A phenylalanine on a β-strand lay at the centre of the site, with valines nearby and charged side chains around them. The target was a Tat pathway signal sequence domain protein from Kaistia, and the binder was a nanobody. All structures and binding changes were computed by a structure prediction model, not measured.

Target sequence: MSVSSDRKRSGLVQSLACVALLAAGTTTALAEGTPRSISIELNGAEANGKACRLSFVVANGLEQSIDDMALELVLFDKEGRVDRFVVVRTAKVPAGKSRVRQFDIPETTCPSIARILVNDVKECAGAGLTPAACAESIQVASRSDIKFEN

Starting nanobody: QVQLQESGGGLVQPGGSLRLSCAASGFTLSKYLTYWVRQAPEKGLEWVSTILSSKGRTYYKDSVKGRFTVSRDNAKNTLYLQMNSLKPEDAAQYYCAKLEDMSSRSSGPSDSRGQGTQVTVSS

The predicted pose of the binder on its target:
């Protein structure tokens, strides 16, 4: 909380005194106005032999480290039909950090994948974490031609 | 060791029914996503049906929806595929599979499968 220095100006500013509170401090890291979240970006897809290698950037915006998270993904073909399920694990993603995770989807050409859905969080290990809470915190994006949805 | 043993295949006429069984050992079936795939001669593996671990929700390839039902019996650690209204295009070697979790940059197998059971549909 907050807003300090201009308090000297006059009683007018006092009507916004808000807020009192502050404290010293730190800052506010710019406590950003966005909620705490786990951001997962499909950063790319490239052929690797007979597999399609998917690259994800997992950014842990939570206060807790994620010791491991298992994501159940559904891959859809160009006709919009379910092609297959895969479960991918992030391994450790420390609080406030980002990690690149790559997975080779076997016997799959990258152009054959139209869309990937985060269907469920199978596991989310870390202090105070549950699969449901992690699922609620996930936000997704794609920098590739493959749509990535939650 | 993880093992899957399929059974229940056979020869059936179009419109007939079969129930495939998949006995699992070495793991608890209900704790993993498990599924059926099939392979006709000179074709790749084709996904047929999935049952999810946590909630037991089921999913089906469009061409079998309404005709096939996947289920599991946790006490017997066995996965089933009830196949009704069979068509010639359903003829294939059927495998049940346990989905293995993928680690980053891992080259391990994406699933564990049994040896399969043959379904033949002929008029």

Residues were numbered sequentially along each chain, not by an antibody scheme. Initially, nanobody Leu33, Thr50, Leu52, Tyr59 and Leu99 surrounded that phenylalanine, target Phe85, while CDR3 made backbone hydrogen bonds with target Val87, Arg89 and Gln102. Each mutant was made from, and compared with, the best design so far, termed the baseline.

## Mutant 1

Lys31→Tyr/Leu33→Met in CDR1 gave a large predicted loss. Lys31 had only grazed target Lys122, whereas Leu33 had rested against target Glu72 and Phe85. The mutant could not be placed reliably, leaving its contacts unknown. Flexible methionine may have fitted less snugly than leucine, but neither mutation was tested alone.

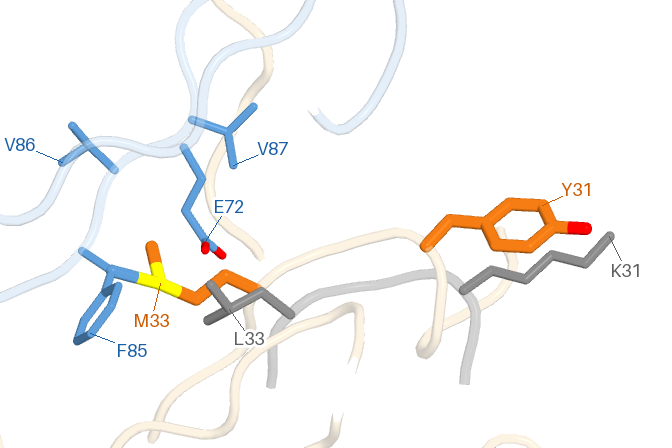
Lys31→Tyr/Leu33→Met with target Glu72, Phe85, Val86 and Val87, showing old side chains in gray, new ones in orange and target residues in blue. Here and below, any dashes link polar atoms that lie close in one sampled model; the text goes by what most predictions agree on, which may be fewer bonds.

## Mutant 2

With Ser104→Met in CDR3, predicted affinity fell sharply. The serine had touched target Arg101 and Phe103 and hydrogen-bonded to the backbone of target Gln102. No dependable complex emerged, plausibly because methionine lacked the hydroxyl and needed more room.

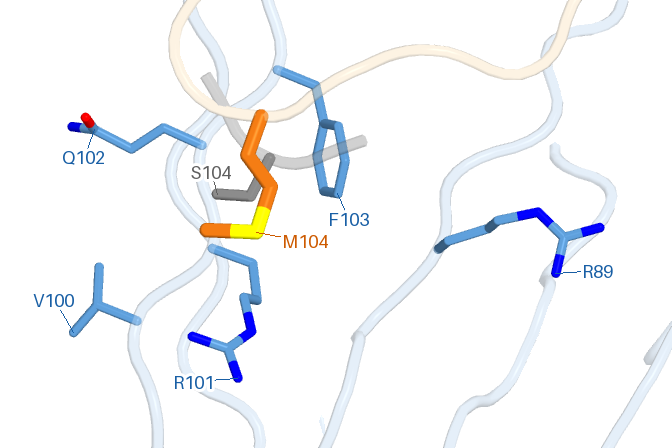
Ser104→Met with target Arg101, Gln102 and Phe103.

## Mutant 3

Tyr59→Asp in CDR2 was predicted to bind far worse. The tyrosine had leaned on target Phe85, and the mutant's orientation was uncertain. A short, charged side chain was probably a poor substitute for a ring beside this nonpolar surface.

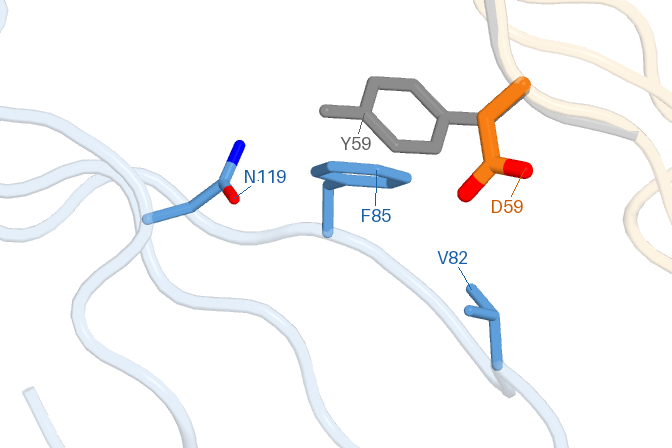
Tyr59→Asp, superimposed on the baseline pose, with target Val82, Phe85 and Asn119.

## Mutant 4

Predicted affinity was much lower for Asp101→Gly in CDR3. The aspartate had lain against target Val87 and formed salt bridges with target Arg89 and Lys122. Glycine could supply neither packing nor charge, which may explain why no convincing binding mode was found.

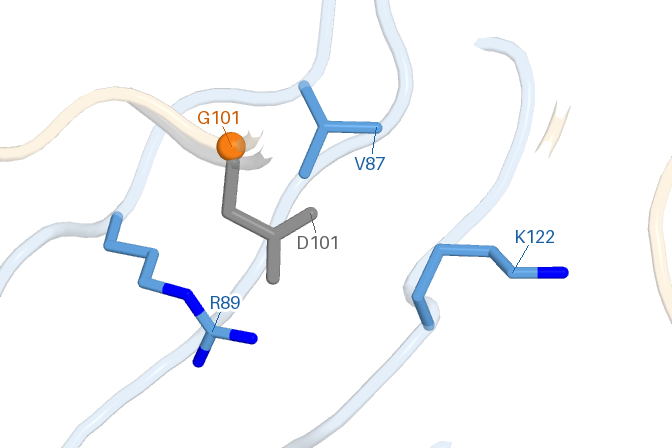
Asp101→Gly with target Val87, Arg89 and Lys122.

## Mutant 5

Tyr59→Leu/Ser103→Met produced a predicted loss. Tyr59 had contacted target Phe85, while Ser103 in CDR3 had only brushed target Gln102 and Phe103. The new contacts could not be assigned. The loss was milder than with aspartate at position 59, perhaps because leucine remained nonpolar, although the second mutation confounded that comparison.

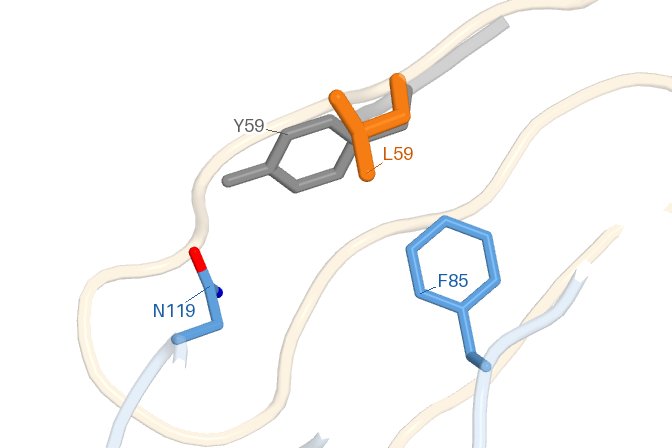
Tyr59→Leu with target Phe85 and Asn119.

## Mutant 6

Leu33→Arg lowered predicted affinity greatly. Leucine had sat against target Glu72 and Phe85, and although arginine could in principle pair with the glutamate, the model settled on no reliable arrangement. A long, charged side chain probably suited the space beside the ring poorly.

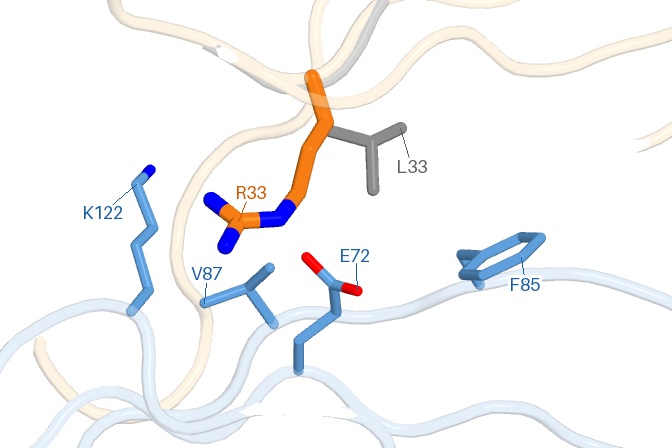
Leu33→Arg, overlaid on the baseline pose, with target Glu72, Phe85, Val87 and Lys122.

## Mutant 7

Met102→Gly/Ser110→Phe in CDR3 brought a large predicted loss. Met102 had nestled among target Val88, Phe103, Asp104 and Ile105 while its backbone paired with target Val87 and Arg89. Ser110 had touched target Pro106. The mutant's placement was unresolved, and removal of the methionine's extensive packing was a likely cause, though not an isolated one.

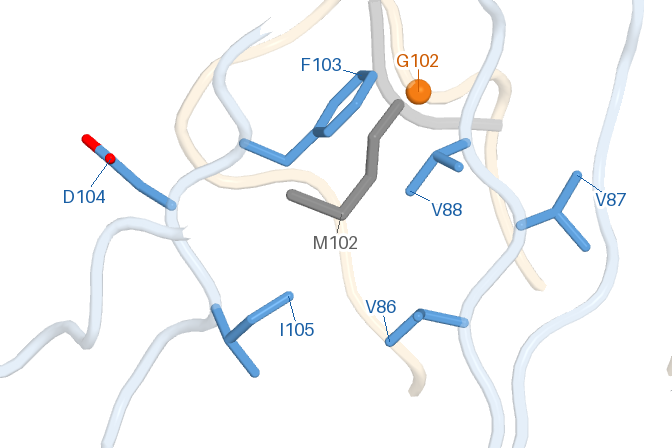
Met102→Gly, superimposed on the baseline pose, with target Val88, Phe103, Asp104 and Ile105.

## Mutant 8

With Leu52→Phe in CDR2, predicted affinity rose, and this mutant became the baseline. Leucine had contacted only target Phe85, whereas phenylalanine also reached target Glu72, Val74 and Asn119. The broader ring apparently covered surface that leucine had left open. Elsewhere, nanobody Trp47 met target Phe85, nanobody Arg57 hydrogen-bonded to target Asn119, and nanobody Met102 reached target Val86.

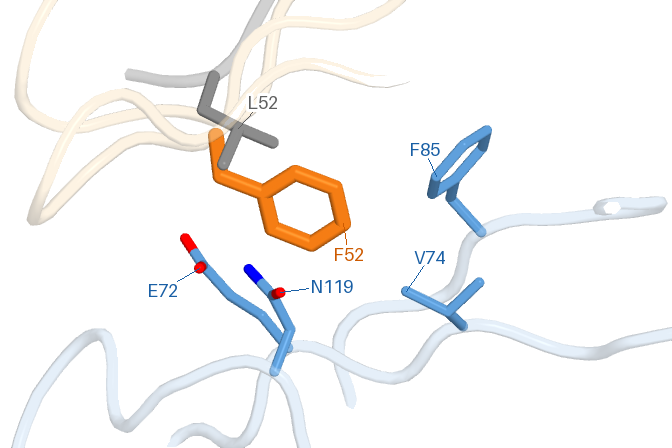
Leu52→Phe with target Glu72, Val74, Phe85 and Asn119.

## Mutant 9

Phe52→Leu/Ser107→Gly was predicted to bind much worse. The nanobody shifted, and the restored leucine touched only target Glu72. Hydrogen bonds from nanobody Ser53 to target Glu72 and from nanobody Arg57 to target Asn119 disappeared. Position 107 in CDR3 made no lasting contact in either form. The result was consistent with a preference for phenylalanine at position 52, although glycine may also have loosened CDR3.

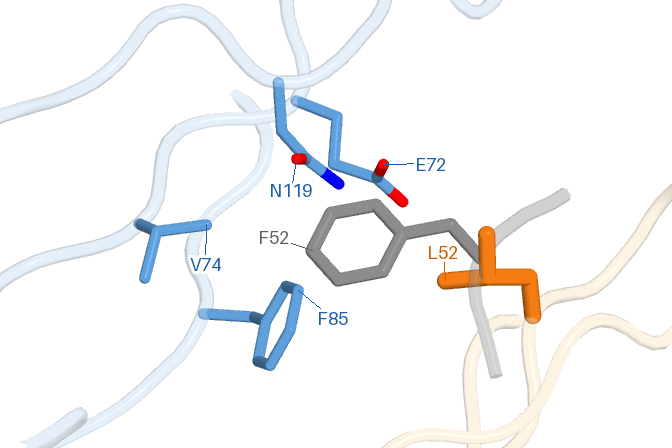
Phe52→Leu with target Glu72, Val74, Phe85 and Asn119.

## Mutant 10

Tyr32→Asn/Ser110→Tyr gave a predicted gain, and both mutations were carried forward. In CDR1, Tyr32 had scarcely reached target Lys122, whereas asparagine hydrogen-bonded to it. Ser110 had no persistent contact in the baseline, but tyrosine lay against target Arg84 and hydrogen-bonded to the backbone of target Phe85. Either the compact amide or the longer reach of the tyrosine hydroxyl could have contributed.

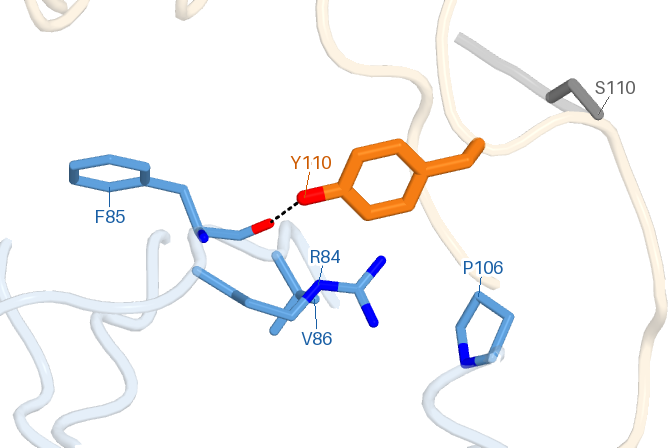
Ser110→Tyr, with the previous nanobody overlaid on the new pose, beside target Arg84, Phe85, Val86 and Pro106.

## Mutant 11

Tyr59→Phe left predicted affinity essentially unchanged and was not retained. Tyrosine had contacted target Val82 and Phe85 and hydrogen-bonded to target Asn119. Phenylalanine kept only the valine contact, while nanobody Tyr110 picked up target Pro106. Alongside the aspartate and leucine mutants, this suggested that the ring mattered more than its hydroxyl.

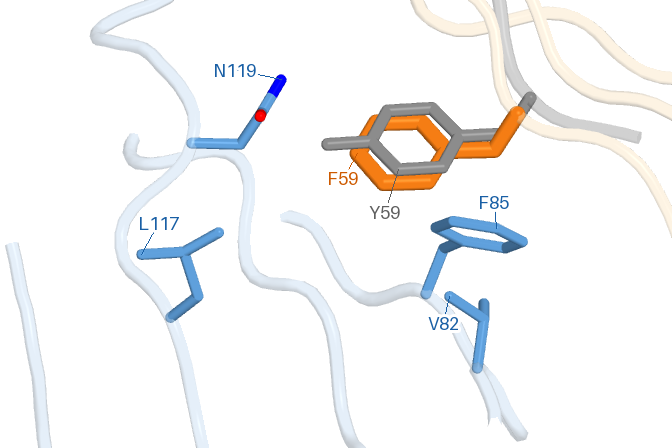
Tyr59→Phe with target Val82, Phe85, Leu117 and Asn119.

## Mutant 12

Predicted affinity fell steeply with Asp101→Ser. Serine still touched target Val87 and Arg89 and hydrogen-bonded to the arginine, but both salt bridges were gone. Nanobody Asn32 also lost its bond to target Lys122, and nanobody Phe52 parted from target Val74 and Asn119. A neutral hydroxyl seemed unable to replace a carboxylate beside two basic residues.

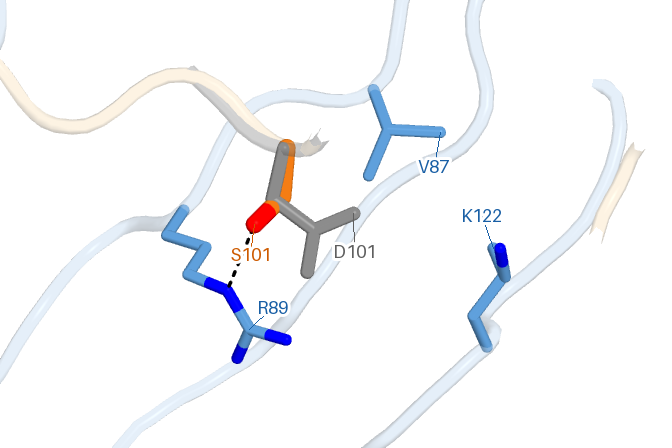
Asp101→Ser with target Val87, Arg89 and Lys122.

## Mutant 13

Thr50→Ile in CDR2 was predicted to bind better and entered the baseline. Both residues contacted target Phe85, but wholly nonpolar isoleucine presumably suited the ring better. The neighbours also rearranged: nanobody Tyr35 gained contact with that ring as nanobody Phe52 and Tyr59 lost it, and framework Trp47 hydrogen-bonded to the backbone of target Asp83. Nanobody Arg105 no longer lay near target Arg53, possibly easing repulsion.

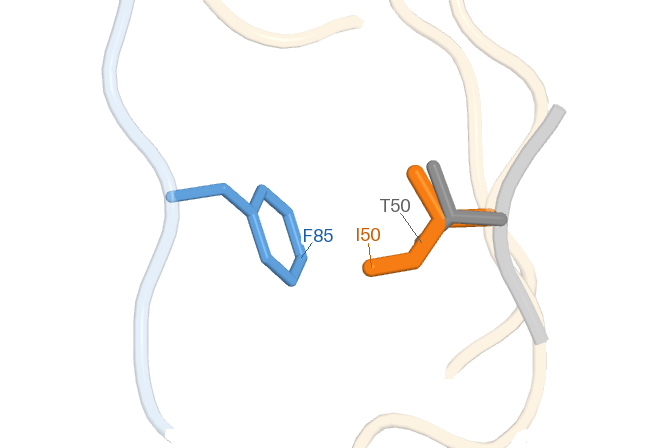
Thr50→Ile with target Phe85.

## Mutant 14

For Met102→Tyr, predicted affinity was far lower. Tyrosine retained contact with target Val88 and Phe103 and the backbone bond to target Val87, but lost target Val86 and Asp104 and the backbone bond to target Arg89. Nanobody Tyr110 also lost its hydrogen bond to target Phe85. The rigid ring probably could not follow a surface to which methionine had adapted.

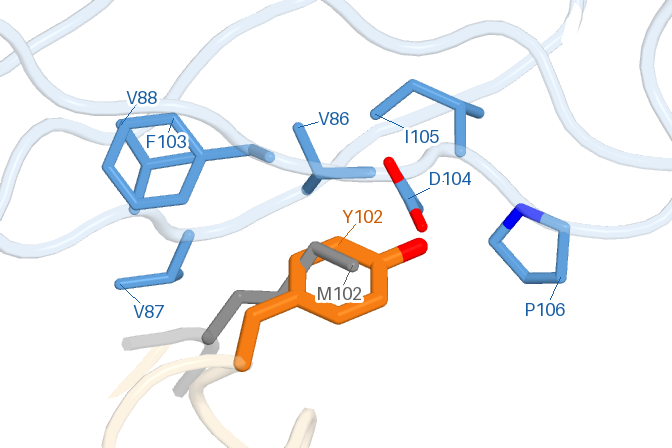
Met102→Tyr with target Val86, Val87, Val88, Phe103 and Asp104.

## Mutant 15

Tyr35→Phe/Ser104→Ile led to a large predicted loss. Position 35 in CDR1 stayed against target Phe85. Isoleucine, however, lost the serine's contact with target Arg101 and its bond to the backbone of target Gln102, and merely skimmed the surface. Hydrogen bonds from nanobody Arg105 to target Gln102 and from nanobody Tyr110 to target Phe85 also vanished. As with methionine, bulk at position 104 seemed disruptive, although a contribution from Tyr35→Phe could not be excluded.

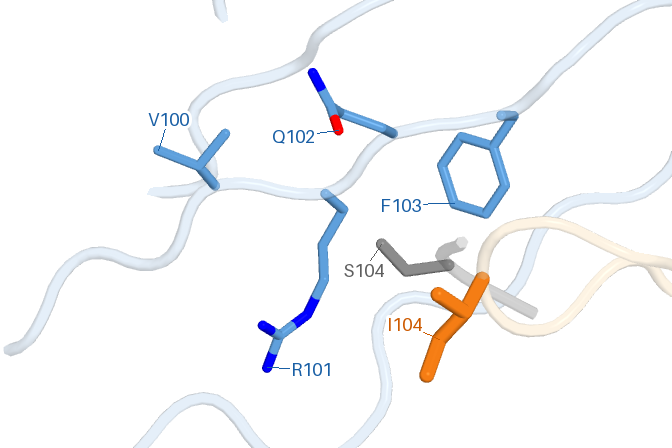
Ser104→Ile with target Val100, Arg101, Gln102 and Phe103.

## Mutant 16

With Asp101→Leu, predicted affinity fell. Leucine preserved packing against target Val87 and Arg89 but formed no salt bridges. Target Lys122 hydrogen-bonded to the backbone of nanobody Lys31 instead of to nanobody Asn32, and nanobody Ser103 met target Arg89. These contacts and leucine's nonpolar surface may have softened the loss relative to glycine and serine, though the baselines differed.

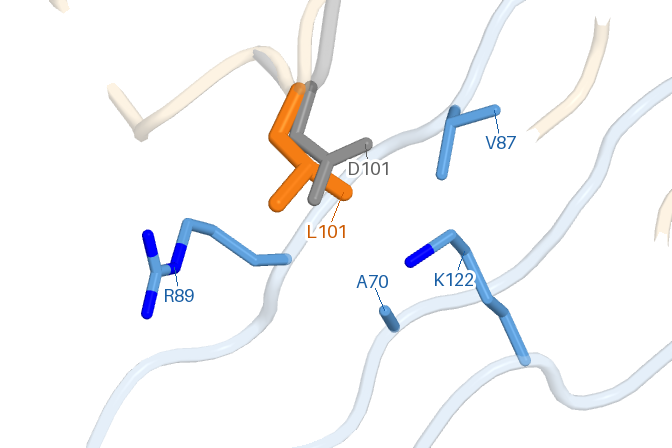
Asp101→Leu with target Ala70, Val87, Arg89 and Lys122.

## Mutant 17

Ile50→Thr/Met102→Gly was predicted to bind far worse. It reversed the favorable change beside target Phe85 and removed the side chain that had spanned target Val86, Val88, Phe103 and Asp104. No trustworthy complex was obtained. Both mutations probably contributed, but glycine at position 102 was never examined alone.

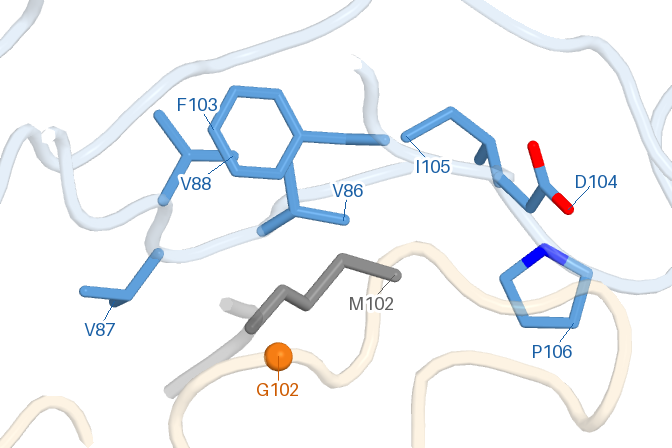
Met102→Gly, overlaid on the baseline pose, with target Val86, Val88, Phe103 and Asp104.

## Final design and site preferences

Mutant 13 was the best design overall. It carried Tyr32→Asn/Thr50→Ile/Leu52→Phe/Ser110→Tyr, its interface was modelled with confidence, and its predicted affinity was much higher than that of the starting nanobody.

Final sequence: QVQLQESGGGLVQPGGSLRLSCAASGFTLSKNLTYWVRQAPEKGLEWVSIIFSSKGRTYYKDSVKGRFTVSRDNAKNTLYLQMNSLKPEDAAQYYCAKLEDMSSRSSGPYDSRGQGTQVTVSS

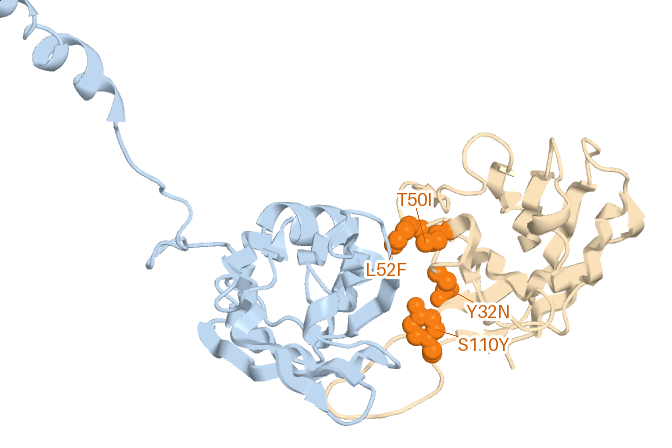
The whole final complex, with the target in pale blue, the nanobody in pale orange and side chains that differ from the start as orange spheres.

The predictions favored a nonpolar and aromatic enclosure for target Phe85, supplied by nanobody Leu33, Tyr35, Trp47, Ile50 and Leu99. Beside it, they favored phenylalanine at nanobody position 52, reaching target Glu72, Val74 and Asn119, and a ring at position 59, with or without a hydroxyl. Nanobody Asn32 and Tyr110 were favored as a pair, adding hydrogen bonds to target Lys122 and the target backbone.

In CDR3, the predictions favored an acidic residue at position 101 facing target Arg89 and Lys122, a flexible nonpolar methionine at 102, and a small hydrogen-bonding serine at 104, with the loop's backbone bonds to the target intact. They argued against charged replacements at nanobody positions 33 and 59, neutral residues at 101, tyrosine and probably glycine at 102, and bulky nonpolar side chains at 104.